# Tuning a nanobody against a bacterial nucleoside triphosphate pyrophosphatase

The starting design is a nanobody that lays its CDR3 loop along a strand of the target, a bacterial nucleoside triphosphate pyrophosphatase.

Target: MGIILASSSPRRKKILEDLGYNFKCISPNIDESNNDNLESIDYVLRISESKASHVWRGYKDSHVLSGDTIIDFNGEIIGKPSSNNEAFKIIDKLSNKTHSVISGLSLFYDGKAITIFDKTDVTFKKLSKSIIENYIESFDVLDKAGAYNIEDAENILIKHIDGCYNNIVGFPLKKFKMSKIKTILDNL

Starting nanobody: QVQLVESGGGLVQAGGSLRLSCAASGSIFGFNRAGWYRQAPGKQRELVAAIPRGGTLKYADSVKGRFTISRDNAKNTVYLQMNSLKPGDTAVYYCNLKRRVGSEQDSYWGQGTQVTVSS

This is the structural model for those sequences.
């Protein structure tokens, strides 16, 4: 058996394709609730591994790769807004501040996991009410942690980025390239 | 590479006790987290208890006051003492060891041991 990407993210799929791997996609279906009140890094590591292990239990001869991406602001995990009003509150809270995007990537095989993470700091511009309202009206914000994605937000909301860009997209590419995960996948 | 073998499961009457053991094939000193998880049929795997090498022990709310996790680095073994067992504790119990160095975490799982609590 080969590599399985346990993710429905088109962007994780494309990055893995661009790296030259052959793989199948199987969407994971797990409870992503933070019922144990884990801190952000521990949460991302746990969810990345849980997605991979869930799919692996049905494909035990395969190497299963999965990931998870969250936004951390002052120790709080910032989720997806349920309404445009909530989206406004989130973007306004992040205005003129720095938050962290944390992505995990887990390889599960043979009853074990190797999981990596990376942290990219994103600083928003100082944002007026009208800029935030126009952004929300112009783009889909309700299915995105922090009410934004990087491609839509880069020239409108973002002052600067410190770290790996692909980590914001959902794949910790800089860390992956130096990881045991890459070594294992390359030797398959 | 570390292999984990759970033992101590079995059939027990409600109100009874069991002690689960997780023997590692190598040193557990370098692992900064040890934990026990359980999975009942048709349910997702859930954390039962975790013991970091330093810091606060963690327990699921459903087992607080009844279960105690411990580790013996000299014997390379992790334990789960389970008291006042209830039928709802019936599950396969899995040992897990985690080691984090920088931004990379290794995680190892045992094959599990069945615990069945009869009413």
């Amino acid at each position: 058996m080969g590599i399985i990407l346990a993710s429905s993210s088109p962007r994780r799929k494309k990055i893995l394709e661009d790296l030259g791997y052959n793989f199948k996609c199987i969407s994971p279906n797990i409870d992503e609730s933070n019922n144990d009140n884990l801190e952000s890094i521990d949460y991302v590591l746990r969810i990345s591994e849980s997605k991979a292990s869930h799919v692996w239990r049905g494909y035990k001869d395969s190497h299963v790769l999965s990931g998870d991406t969250i936004i951390d602001f002052n120790g709080e995990i910032i989720g997806k807004p349920s309404s445009n009003n909530e989206a406004f509150k989130i973007i306004d809270k992040l205005s003129n501040k720095t938050h962290s995007v944390i992505s995990g990537l887990s390889l599960f095989y043979d009853g074990k996991a190797i999981t990596i993470f990376d942290k990219t700091d994103v600083t928003f511009k100082k944002l007026s009410k009208s800029i935030i309202e126009n952004y929300i009206e112009s783009f889909d914000v309700l299915d995105k942690a922090g009410a934004y994605n990087i491609e839509d937000a880069e020239n409108i909301l973002i002052k600067h980025i410190d770290g790996c860009y692909n980590n914001i997209v959902g794949f910790p590419l800089k860390k992956f390239k130096m990881s045991k995960i890459k070594t294992i996948l390359d030797n398959l | 590479q570390v292999q984990l073998v759970e033992s101590g499961g079995g059939l027990v009457q409600a109100g009874g006790s069991l002690r689960l053991s997780c023997a590692a094939s190598g040193s557990i000193f370098g692992f900064n987290r040890a934990g026990w998880y359980r999975q009942a049929p048709g349910k997702q795997r859930e954390l039962v208890a975790a013991i970091p090498r330093g810091g606060t022990l963690k327990y699921a709310d459903s087992v607080k006051g009844r279960f105690t996790i411990s580790r013996d680095n000299a014997k390379n073994t992790v334990y789960l003492q389970m008291n006042s067992l209830k039928p709802g504790d019936t599950a396969v119990y899995y040992c897990n060891l985690k080691r984090r160095v920088g931004s990379e975490q290794d995680s190892y799982w045992g094959q599990g041991t069945q615990v069945t609590v009869s009413s």

Numbering is sequential along each chain, not by an antibody scheme. Binder residues S103, Q105, S107 and W109 form backbone hydrogen bonds with target F117, T115, A113 and G111, respectively. Binder K98 and R100 form salt bridges with the target's helical E49 and D42, while binder E104 and D106 pair with target K180.

All structures and outcomes here are computed, not measured. Each candidate is built from, and compared with, the best design so far, called the template.

## S107Y and Y108W

Do these swaps raise, lower or preserve binding?

Prediction: They lower it sharply. Binder S107 hydrogen-bonds to target E49, and Y108 rests against target K112. The candidate has no reliable pose, so crowding by the larger rings is only a guess.

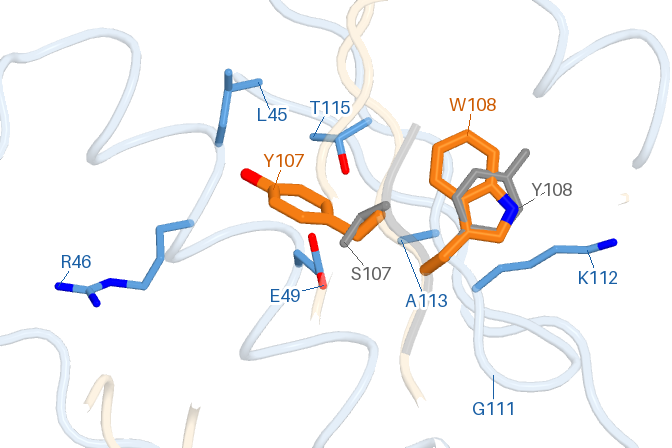
S107Y and Y108W overlaid on the template's pose near target E49 and K112, with old side chains gray, new ones orange and target residues blue. Only one of the repeated predictions is pictured each time, with dashes for its possible hydrogen bonds; the text counts only contacts that most of the models share.

## E104Y and S107D

Does this version improve on the template's binding?

Prediction: No, binding declines steeply. No dependable pose emerges. Binder position 104 gives up the charge that pairs with target K180, and an aspartate at 107 may repel target E49.

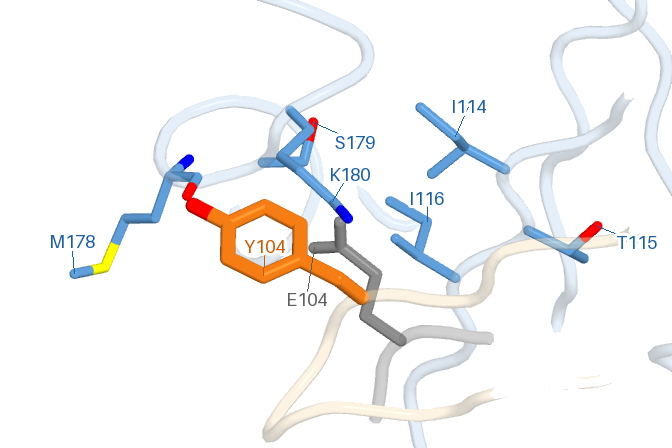
E104Y overlaid on the template's pose near target I114, I116 and K180.

## E104Y and D106V

Would ordering this candidate give a better binder?

Prediction: No, a far worse one. Both acidic partners of target K180 disappear, but with the binder's placement uncertain, the cause stays open.

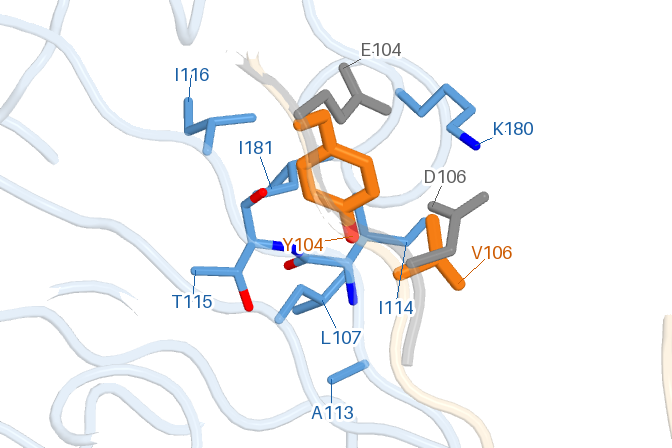
E104Y and D106V overlaid on the template's pose near target I114, I116 and K180.

## V101E and S103Y

Is this candidate a weaker or stronger partner?

Prediction: Stronger, it appears. Binder Y103 keeps the backbone bond and packing with target F117, and trades serine's hydrogen bond to target K175 for packing against it. A ring plausibly suits the lysine's hydrocarbon stem. Position 101 makes no lasting contact before or after, though its share cannot be separated. Binder E104 exchanges its K180 salt bridge for a bond to that residue's backbone. Both swaps enter the template.

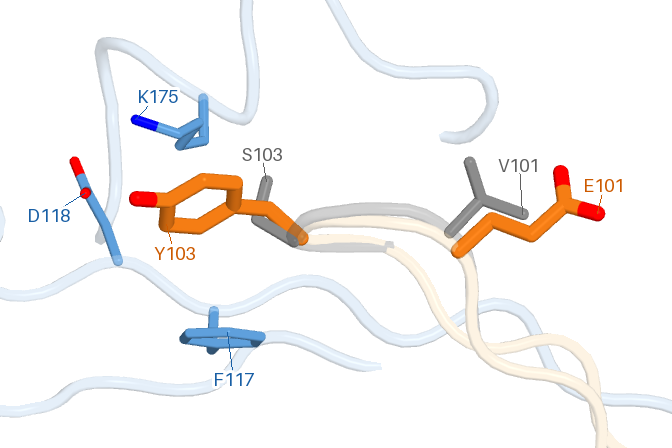
S103Y and V101E with target F117, D118 and K175.

## R33Q and K98L

Do these swaps give better affinity than the template has?

Prediction: Yes, better affinity. Binder position 33, in CDR1, has no stable target contact in either form, and L98 loses lysine's salt bridge to target E49. Binder Q105 gains packing on target L45, but the contacts do not fully explain the improvement. Both swaps are carried forward.

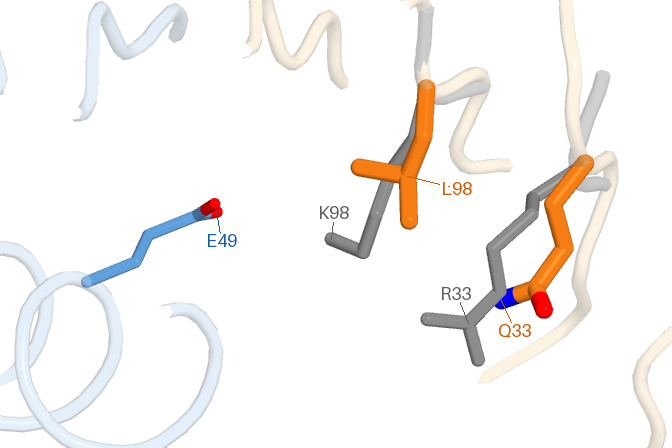
K98L and R33Q with target E49.

## E104V and Y108R

Is binding increased, decreased or unchanged?

Prediction: Decreased. Binder E104 packs against target I116 and K180, whereas valine only grazes the strand, and binder D106 loses its K180 salt bridge. R108 still lies against target K112, perhaps at the cost of bringing like charges together.

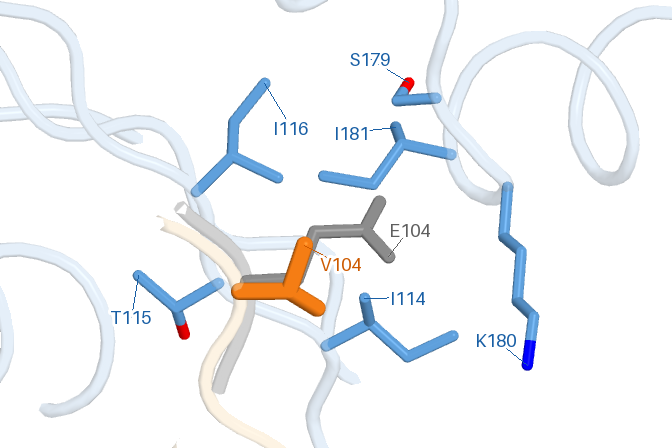
E104V beside target I114, I116 and K180.

## Y103H and Q105Y

Do these swaps raise, lower or preserve binding?

Prediction: They lower it greatly. Binder H103 still touches target F117 and K175 but loses the backbone bond to F117, and binder R100 loses its salt bridge to target D42. Those losses may outweigh Y105's added packing on F117 and a new salt bridge from binder E101 to target K180.

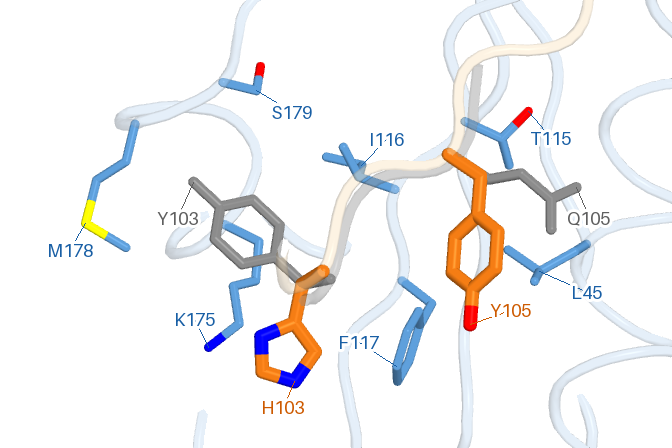
Y103H and Q105Y with target L45, F117 and K175.

## S107N and Y108D

Compared with the template, does binding improve?

Prediction: No, it falls a long way. Binder N107 keeps serine's bonds to target E49 and A113 and adds packing on E49. D108, however, only brushes target G111 and K112, suggesting that an opposite charge is a poor substitute for tyrosine's broad ring.

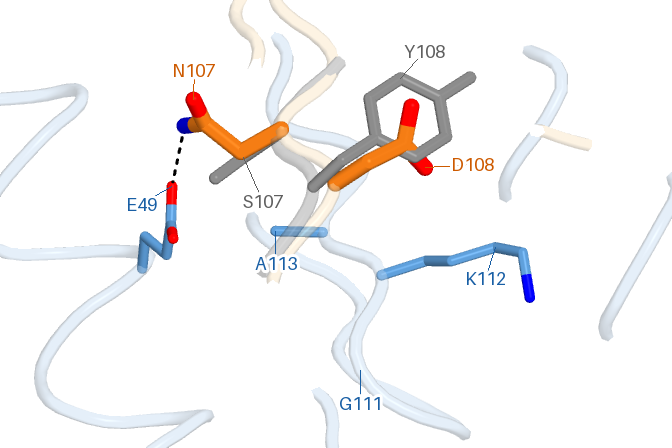
S107N and Y108D with target E49, K112 and A113.

## S107N and Y108S

Would this pair deliver a better binder?

Prediction: No, a worse one. Binder N107 behaves as before, while S108 loses steady contact with target K112. The drop is smaller than with D108, the only sequence difference, so aspartate seems to cost something beyond the missing ring.

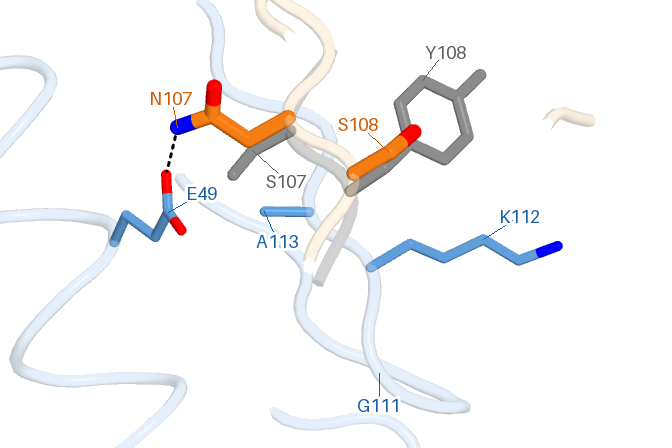
S107N and Y108S with target E49, K112 and A113.

## R100Y and E104D

Is this candidate a weaker or stronger partner?

Prediction: Much weaker, it appears. Its pose is unresolved. Tyrosine cannot reproduce binder R100's salt bridge to target D42, and aspartate shortens position 104's reach toward target I116 and K180. Either could matter.

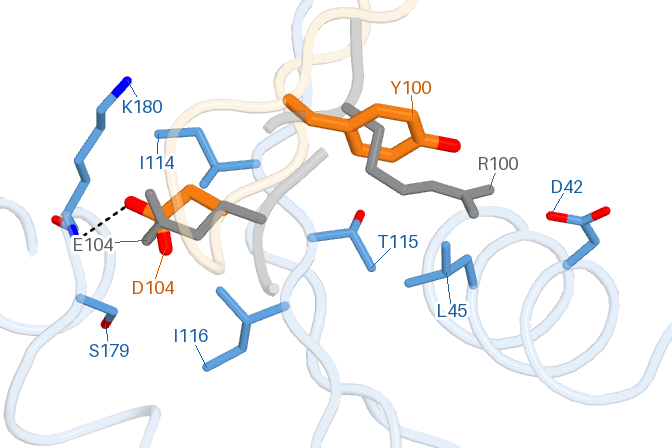
E104D and R100Y with target D42, L45, I116 and K180.

## E104I and Y108D

Does this pair offer better affinity than the template?

Prediction: No, far poorer affinity. The binder finds no convincing placement. Position 104 loses the side chain bonding to target K180's backbone, and the ring against target K112 again becomes aspartate, so isoleucine cannot be judged alone.

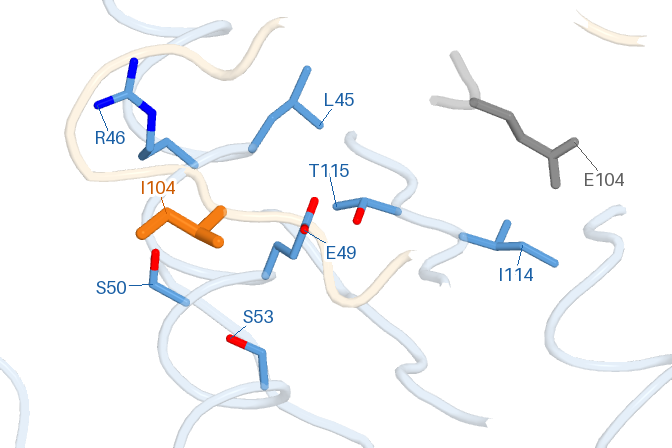
E104I overlaid on the template's pose, with target E49, I114 and T115.

## Y103I and S107R

Is binding increased, decreased or unchanged?

Prediction: Decreased. Binder I103 keeps tyrosine's contacts and adds target I116, while R107 turns serine's hydrogen bond with target E49 into a salt bridge. Binder E104 loses its bond to target K180's backbone, but otherwise the contacts leave the decline unexplained.

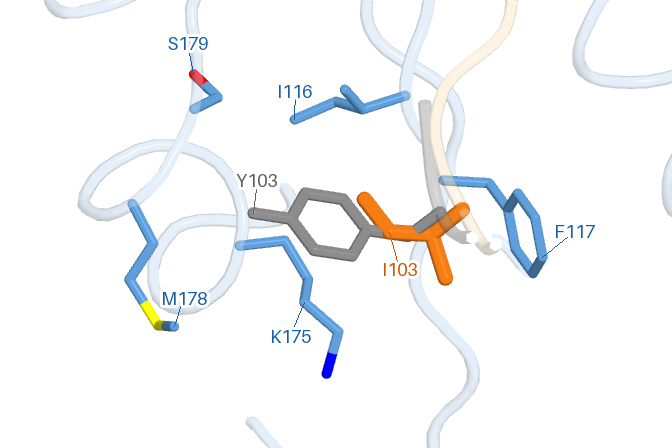
Y103I beside target I116, F117 and K175.

## Y103W and E104W

Do these swaps raise, lower or preserve binding?

Prediction: They roughly preserve it. Binder W103 extends its packing to target I116, M178 and S179. W104 still packs on target I116 and K180 but loses the hydrogen bond. Gains and losses may cancel, and the template stays.

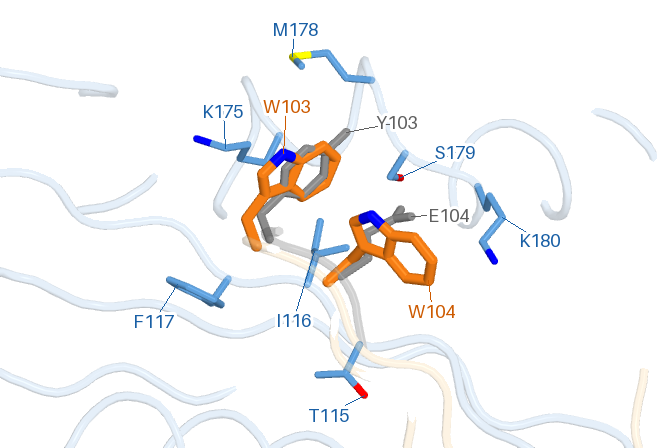
Y103W and E104W with target I116, F117, M178 and K180.

## E104D and D106G

Does this version bind better than the template?

Prediction: No, binding declines severely. No trustworthy pose results. Binder position 104 is shortened, and glycine at 106 removes the salt bridge to target K180, offers no packing in return and may loosen the strand.

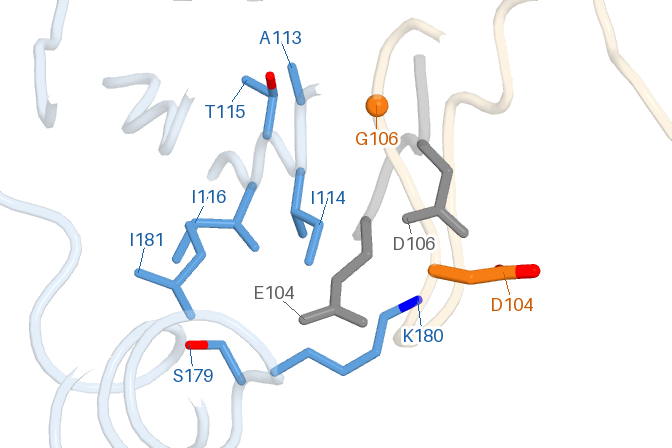
E104D and D106G overlaid on the template's pose near target I114, I116 and K180.

## R100P and S107F

Would ordering this candidate give a better binder?

Prediction: No, a much worse one. The swaps remove binder side chains that bond to target D42 and E49, and proline may also distort the loop. Without a settled pose, neither can be singled out.

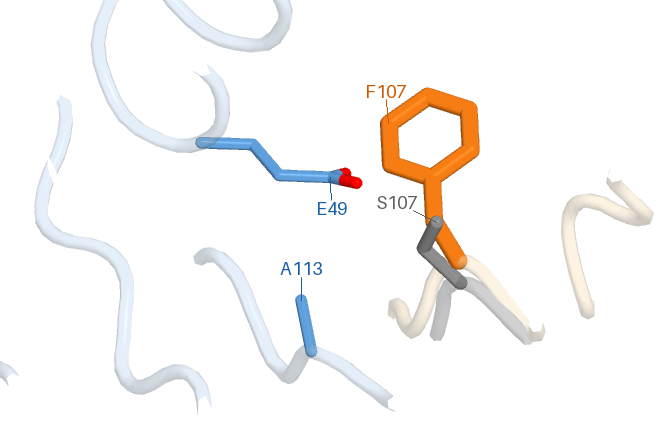
S107F overlaid on the template's pose near target E49 and A113.

## E104V and D106Y

Is this candidate a weaker or stronger partner?

Prediction: Stronger, it appears. Binder V104 packs on target I116 and Y106 on target I114, replacing the contacts with K180. Covering these nonpolar side chains plausibly pays better than pairing with a flexible lysine. E104V fares worse alongside Y108R, so its company matters. This candidate becomes the template.

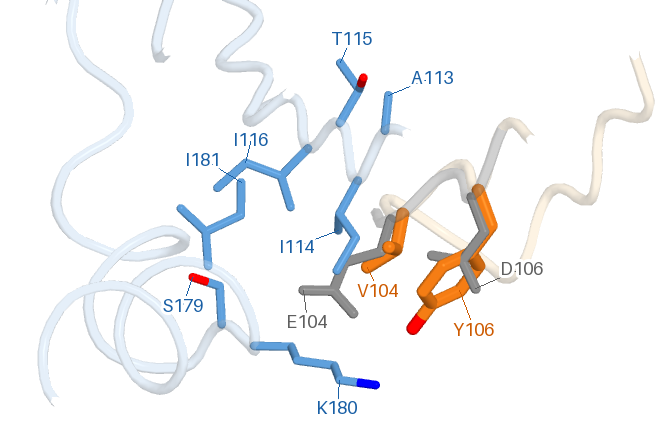
E104V and D106Y with target I114, I116 and K180.

## The resulting design

The best design carries R33Q, K98L, V101E, S103Y, E104V and D106Y. It has a confidently modelled interface and is predicted to bind far better than the start.

Final nanobody: QVQLVESGGGLVQAGGSLRLSCAASGSIFGFNQAGWYRQAPGKQRELVAAIPRGGTLKYADSVKGRFTISRDNAKNTVYLQMNSLKPGDTAVYYCNLLRREGYVQYSYWGQGTQVTVSS

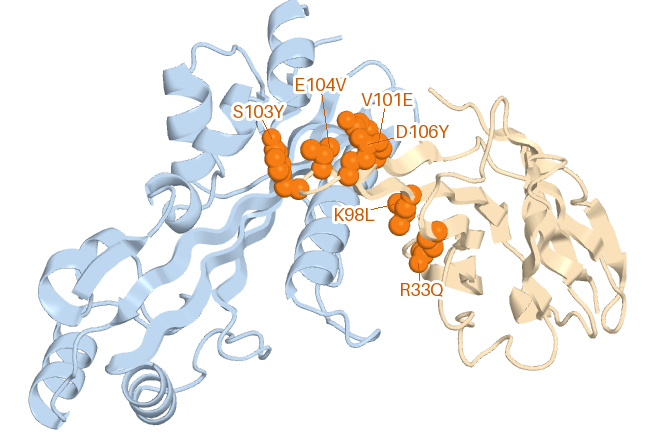
The whole complex, with the target pale blue, the binder pale orange and side chains that differ from the start as orange spheres.

## What this target wants

The predictions favor backbone pairing between binder positions 103, 105, 107 and 109 and the target stretch from G111 to F117. Along it, they favor nonpolar packing: tyrosine at binder 103 against target F117 and K175, valine at 104 with tyrosine at 106 over target I116 and I114, and tyrosine at 108 against target K112.

On the helix side, they favor keeping binder R100 for target D42, Q105 for target L45, and the small, polar S107 beside W109 for target E49. Salt bridges from binder positions 98, 104 and 106 appear dispensable with suitable replacements.

Every candidate that replaces binder R100, S107 or Y108 is predicted to bind less well, and those with aspartate at 104, 107 or 108 far less well. Because the swaps come in pairs, these are combinations to avoid rather than firm verdicts on single residues.